Mutating a helical minibinder against a DUF4442 protein

The starting design is a 63-residue minibinder with this sequence: DLEEILAFLFGNKDEHQIQFVLNELIDYYKSKAKNSKDKEAYEDIIEDLQELQDLFQEYFDDQ

Its target is a DUF4442 domain-containing protein from Flavobacteriales: MSELTSFNLYTFFKLPSAWWAGVRVTKLDDIHAEVAVKHRWVNQNPFGSMFWAVQGMAAELSTAVFLMYTIKKSKQAVSMLVRKNQAVFRKKAKGLVKFHCTQGTDAIDAVNKAIKSGDTVAITLKSVGTDAFGDIVSEFEFEWSLKKKSK

Folding the sequences together gives this model.
Amino acid sequence: MSELTSFNLYTFFKLPSAWWAGVRVTKLDDIHAEVAVKHRWVNQNPFGSMFWAVQGMAAELSTAVFLMYTIKKSKQAVSMLVRKNQAVFRKKAKGLVKFHCTQGTDAIDAVNKAIKSGDTVAITLKSVGTDAFGDIVSEFEFEWSLKKKSK
Amino acid sequence: DLEEILAFLFGNKDEHQIQFVLNELIDYYKSKAKNSKDKEAYEDIIEDLQELQDLFQEYFDDQ
């Protein structure tokens, strides 16, 4: 079963709000993650574009997939928590929006550091949402806190 | 447990029965979309269910 199928099944079962809002993982390798979401009736705001929080769901997932994948492969129990997020919204999000994170290597290294040290590790991961015209609609930052769970 | 969740949602964990339920839901929403002012919303649900059919087919092919 492909990694994309696994994450999209995970979204359906464990993140149903994201699934039904239309949030889908569309690319994942060791460096890049892409999460797509289309502006649609269920995720609209009252002004004819995508609700900001739906953008947040997709952006967060584009950073989280690296952490979750690495933790799963490690077979270690590692907690992950967003301590802070912030966003800049530059354009109304209409049509198909794709959120990209290119910090896969940094995310993987942070997980491995948390496992090796047993200390809390913080990592800030960035996600940029672009529309079908190539325009940036929003930019997100998520500060993740990672800690290996003690026995 | 995935099998328990499937049994709860679809009344069965057999692939043929799950796909039957999904087809019935799709047919229902196609009927609701007909001449509806909310046609786009129903079409989005149909697309989600069709995508779920594909994901479950790949899952069951791996079992």

Every structure and binding outcome here comes from computation, not experiment.

The binder rests mainly on its third helix. There Leu52, Leu55, Phe56 and Tyr59 cover a hydrophobic stretch of the target that includes Leu9, Phe12, Phe13 and Trp19. The binder's Asp44, Glu47, Asp48 and Glu51 form salt bridges with a basic patch made of target Arg24, Lys38 and Arg40, while its Glu58 and Asp62 hydrogen-bond to the target's N-terminal end. Helix 1 adds hydrophobic packing around target Phe13.

1. D48W puts a tryptophan in helix 3, and predicted affinity is far lower than for the starting design. Binder Asp48 lies against target Trp20 and pairs with target Arg24 and Arg40. With tryptophan there, the binder cannot be placed with confidence. A bulky, neutral ring probably suits those arginines much less than a small carboxylate does. The starting design remains the current lead.

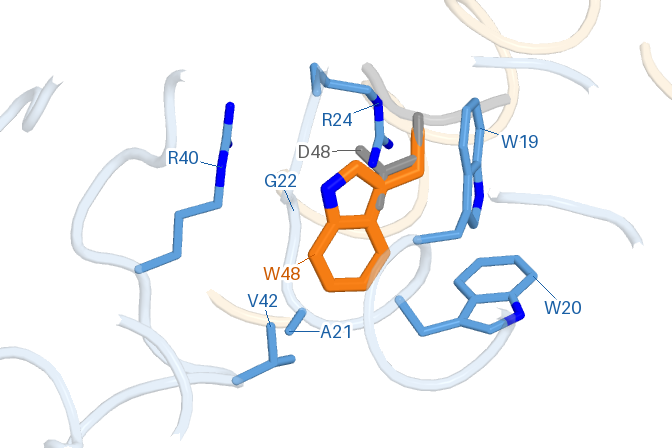
D48W, with the old side chain in gray, the new one in orange and target residues, including Trp20, Arg24 and Arg40, in blue. Each close-up shows one of several predicted models, with close polar atoms joined by dashes; some don't hold up in repeat predictions, and the text doesn't count them.

2. E3H, in helix 1, is predicted to stabilize the complex. Neither glutamate nor histidine keeps a consistent contact with the target in this comparison. Elsewhere, binder Phe10 gains packing against target Phe13, and binder Leu9 leaves target Phe12. The benefit may be indirect, through a shift in how helix 1 sits. This design becomes the current lead.

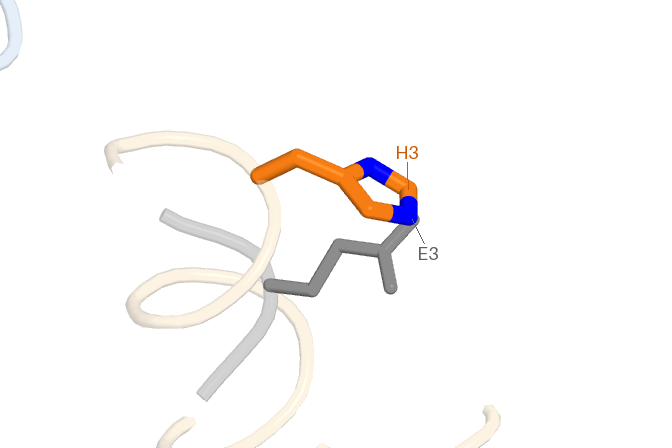
E3H, with the old binder overlaid on the new pose and no target residue near enough to draw.

3. With I46A in helix 3, the modelled interface deteriorates. Neither residue engages the target steadily, but the backbone hydrogen bond between binder Asp44 and target Arg40 disappears. Isoleucine may help support the binder's own fold, holding its neighbours in position. Ile46 stays.

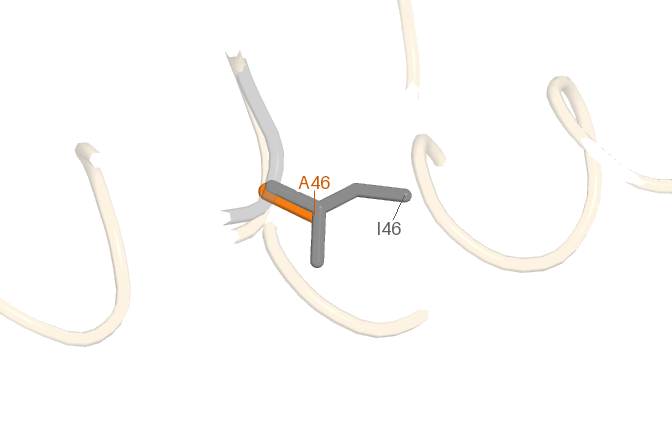
I46A, with no target residue within drawing distance.

4. L2M, near the start of helix 1, lowers predicted affinity. In the current lead, Leu2 touches target Met1 and Leu9, whereas methionine reaches target Leu9, Tyr10 and Phe13. These contacts do not readily explain the decline, though a more flexible side chain may be harder to hold in place. The mutation is dropped.

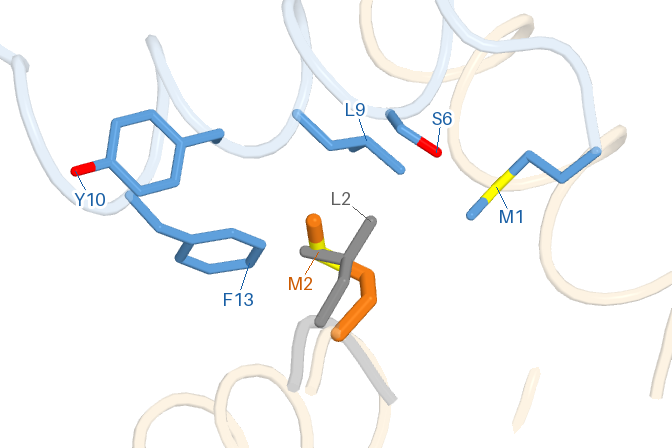
L2M beside target Met1, Ser6, Leu9, Tyr10 and Phe13.

5. F10I in helix 1, D38M in a loop and F56L in helix 3 come together, and the modelled interface improves. Binder Ile10 keeps the contact with target Phe13. Met38 lays a nonpolar side chain against target Trp41, where aspartate had no lasting partner. Leu56 retains target Leu9 but gives up Phe13. Binder Asp1 also meets target Lys72, and binder Leu2 meets target Ser6 and Tyr10. No single mutation can take the credit, and all three enter the current lead.

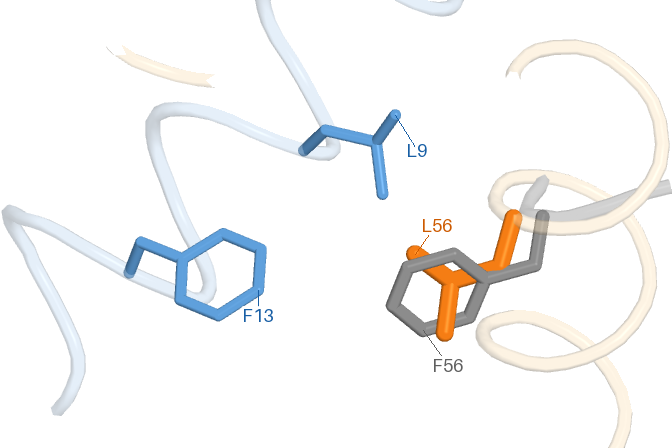
F56L with target Leu9 and Phe13.

6. D54A, in helix 3, leaves predicted affinity about the same. Position 54 has no regular target partner before or after, which may explain why its charge is dispensable. Contacts from binder Asp1 to target Lys72 and from binder Leu49 to target Trp20 lapse at no evident cost. The current lead keeps Asp54.

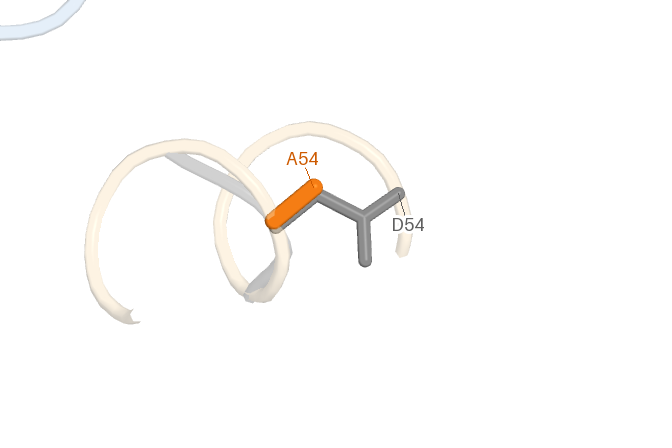
D54A, with no target residue close enough to show.

7. L2T in helix 1, combined with E47L and D48N in helix 3, is predicted to destabilize the complex. Binder Thr2 holds target Ser6 and Tyr10 but loses Phe7 and Lys72. Position 47 goes from grazing target Lys38 to grazing Arg40. Binder Asn48 hydrogen-bonds to target Arg24, Arg40 and the Trp20 backbone, but a neutral amide cannot form aspartate's salt bridges. Lost charge is a plausible cause, although the mutations cannot be separated. None is kept.

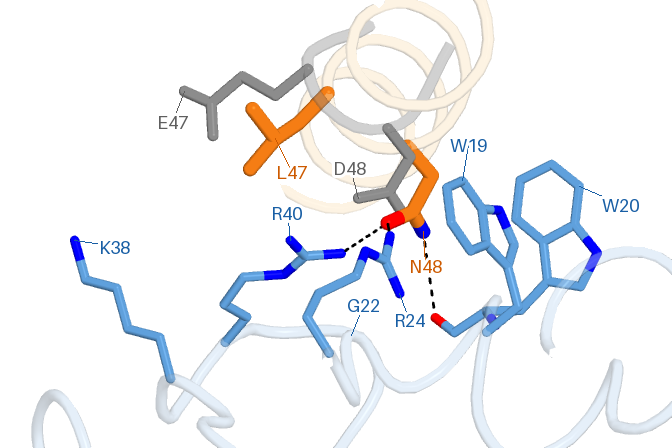
D48N and E47L among target residues including Trp20, Arg24, Lys38 and Arg40.

8. L6G removes a side chain from helix 1, and the modelled interface is essentially no better or worse. Binder Leu6 rests against target Leu9, while glycine only brushes target Phe13. That packing seems to contribute little in this pose. The current lead is unchanged.

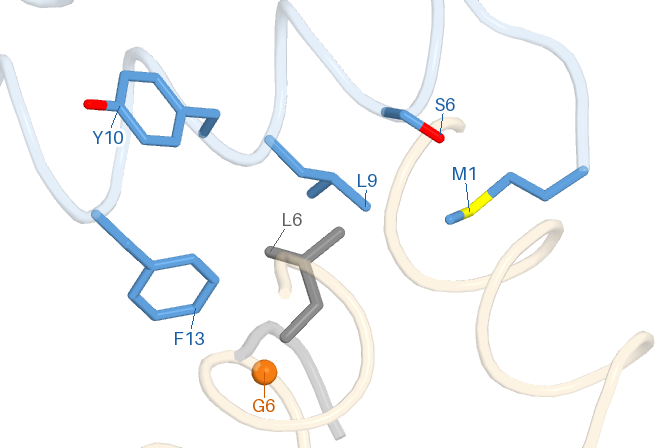
L6G with target Met1, Ser6, Leu9, Tyr10 and Phe13.

9. For L52M, in helix 3, predicted affinity is lower. Binder Leu52 sits against target Phe12 and Trp19. Methionine keeps these partners and adds target Leu9, which binder Tyr59 now touches too. Extra contact need not mean a better fit, and branched leucine may simply match this aromatic surface more closely. Leu52 is retained.

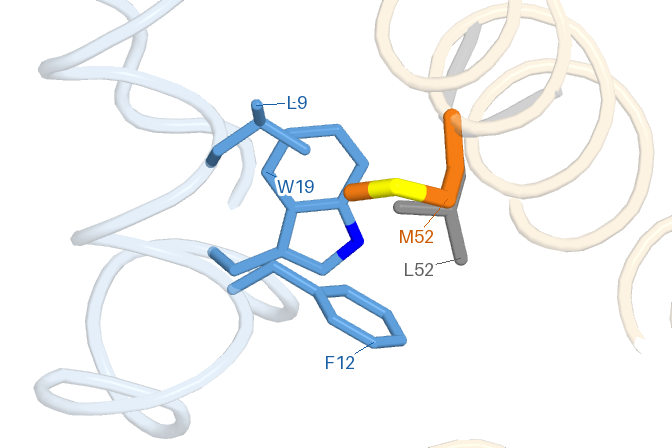
L52M next to target Leu9, Phe12 and Trp19.

10. I45V, D48K and L56I all alter helix 3, and the modelled interface deteriorates sharply. In the current lead, Ile45 skims target Trp20, Asp48 pairs with target Arg24 and Arg40, and Leu56 touches target Leu9. The mutant has no reliable placement. Repulsion between lysine and the arginines is the likeliest suspect. It is not isolated here, but designs 1 and 7 also lost this negative charge and also declined. All three mutations are discarded.

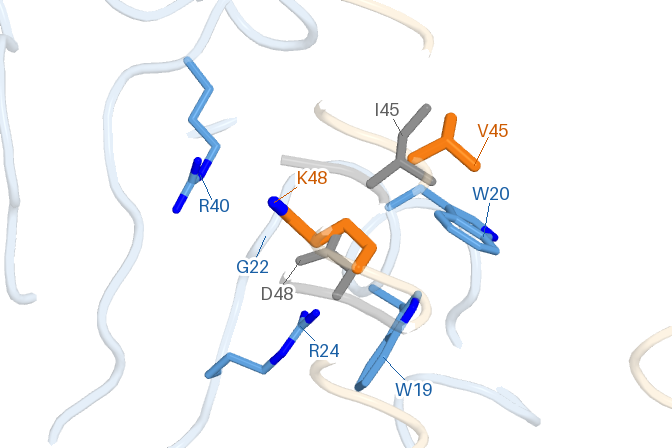
D48K and I45V with target Trp19, Trp20, Gly22, Arg24 and Arg40.

11. E51Y, in helix 3, makes little difference to predicted affinity. Glutamate lies against target Trp19 and forms a salt bridge with target Arg24. Tyrosine loses the bridge, but still touches both residues and adds packing and a hydrogen bond with target Asn8. The gains may roughly offset the loss. Glu51 stays in the current lead.

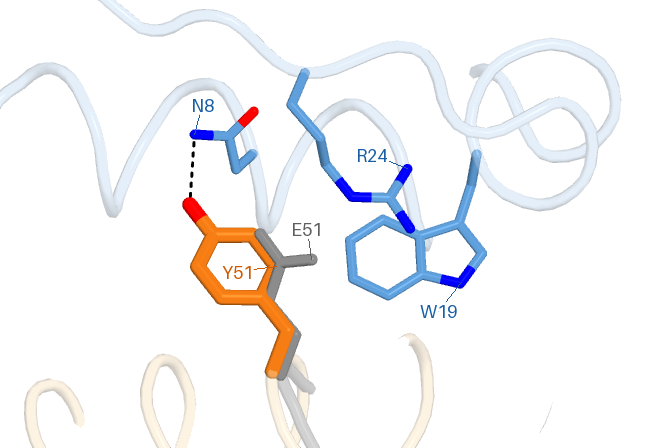
E51Y alongside target Asn8, Trp19 and Arg24.

12. L2K and I10L in helix 1, with E51P in helix 3, are predicted to destabilize the complex. None of the new residues holds on to the target. Position 2 leaves target Ser6, Phe7, Tyr10 and Lys72, position 10 leaves Phe13, and position 51 leaves Trp19 and Arg24. Binder Asp44 also loses its salt bridge to target Arg40, while gaining hydrogen bonds to the nearby target backbone. Proline may distort the helix, but any of the mutations could contribute. The design is set aside.

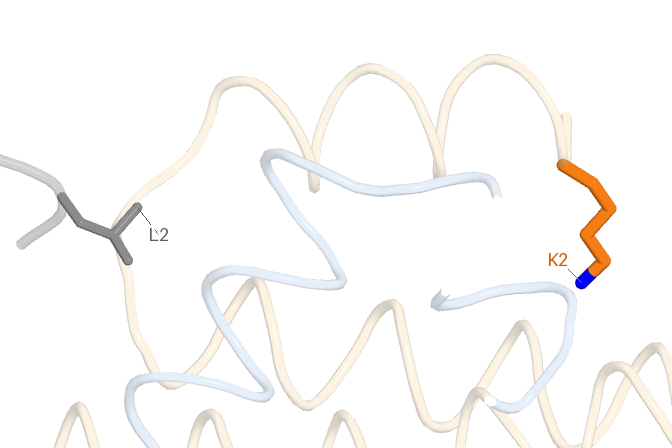
L2K, with the old binder superimposed on the new pose and no target residue in drawing range.

13. After I5Q, in helix 1, predicted affinity is roughly level. Binder Ile5 touched target Phe13 in the starting design but has no persistent contact in the current lead, and glutamine has none either. That is probably why a polar residue is tolerated. The mutation is not carried forward.

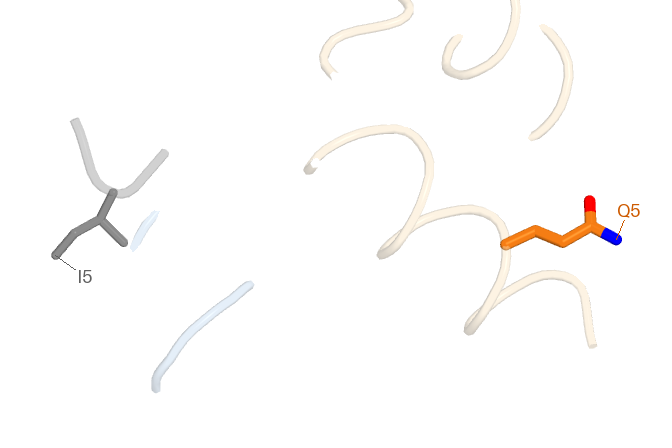
I5Q, with the old binder laid over the new pose and no target residue near enough to appear.

14. With Y59N, late in helix 3, the modelled interface deteriorates. Both side chains touch target Met1, though a small amide probably covers it less well than an aromatic ring. Helix 1 contacts change too: binder His3 meets target Phe12 and Pro16, while binder Leu2 leaves target Ser6 and Tyr10. The cause is therefore uncertain. Tyr59 is kept.

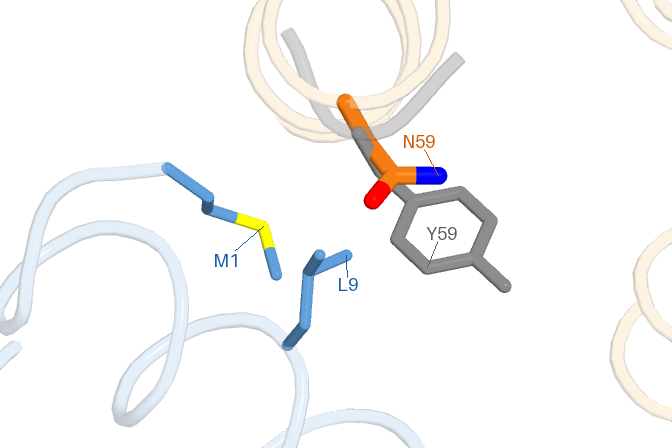
Y59N with target Met1 and Leu9.

15. F8Y adds a hydroxyl group in helix 1, and predicted affinity is higher. Neither ring stays in contact with the target. Binder Leu2 moves from target Ser6 and Tyr10 to Phe12, and binder His3 packs against that same Phe12 and hydrogen-bonds to its backbone. This suggests an indirect effect on the seating of helix 1, although a similar shift accompanied the decline in design 14. F8Y joins the current lead.

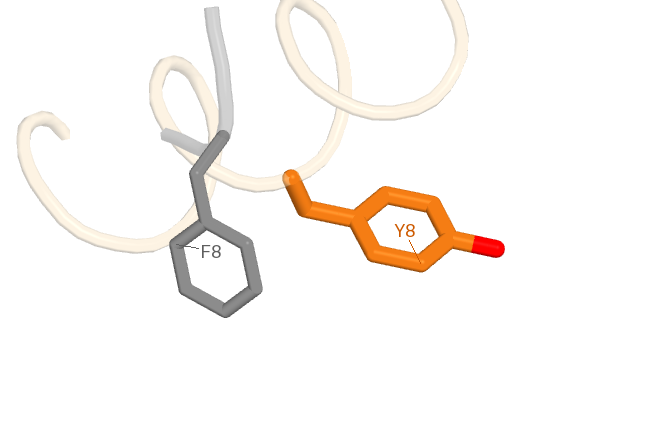
F8Y, with the old binder placed on the new pose and no target residue close enough to draw.

16. E58G, in helix 3, is predicted to destabilize the complex. Binder Glu58 hydrogen-bonds to target Ser2 and Thr5, including the Ser2 backbone, and also packs against Thr5. Glycine keeps none of this. The missing bonds probably explain the result, perhaps along with glycine's tendency to loosen helices. Glu58 stays.

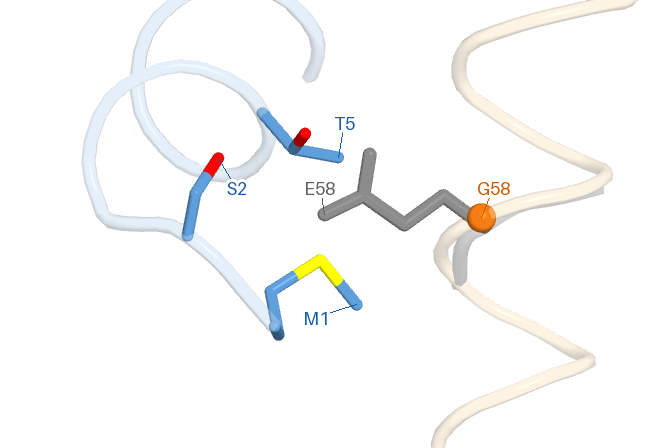
E58G near target Met1, Ser2 and Thr5.

The best design overall is design 15, which carries E3H, F8Y, F10I, D38M and F56L. Its interface is modelled with confidence, and its predicted affinity is far higher than that of the starting design.

Its sequence is: DLHEILAYLIGNKDEHQIQFVLNELIDYYKSKAKNSKMKEAYEDIIEDLQELQDLLQEYFDDQ

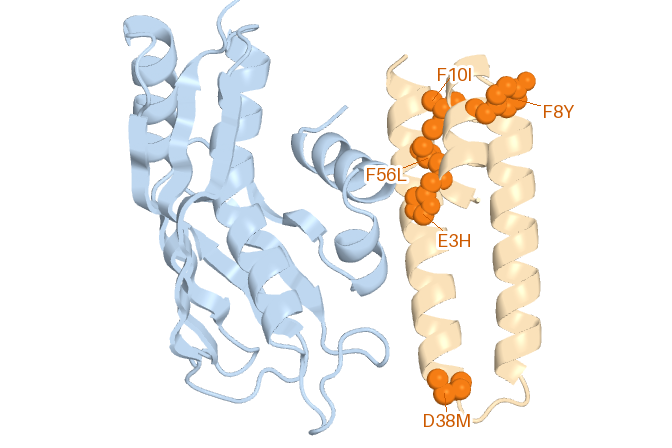
The whole final complex, with the target in pale blue, the binder in pale orange and side chains that differ from the start as orange spheres.

The predictions favor a binder whose third helix offers acidic residues to the target's basic patch and nonpolar ones to the hydrophobic stretch beside it. The clearest preference is for binder Asp48, a small acid that pairs with target Arg24 and Arg40. Every design that replaced it fared worse, though only tryptophan was tried alone. Binder Asp44, Glu47 and Glu51 add salt bridges, and position 51 also accepts tyrosine.

Against target Leu9, Phe12 and Trp19, the best design uses leucines at 52, 55 and 56, with leucine preferred to methionine at 52. At the target's N-terminal end, the predictions favor a hydrogen-bonding glutamate at binder position 58 and a tyrosine at 59. At the other end of the helix, the binder's Ala41 and loop residue Met38 cover target Trp41.

Helix 1 sits more variably. In the best design, its Leu2, Leu6 and Ile10 cover target Phe12 and Phe13, and its His3 hydrogen-bonds to target Trp20 and the Phe12 backbone. Residues without direct contacts matter too, as the preferences for binder Tyr8 and Ile46 suggest. Above all, the predictions argue against bulk or lost negative charge at position 48. They also disfavor methionine at 2, trimming the side chains at 46, 58 or 59 and, less certainly, proline within helix 3.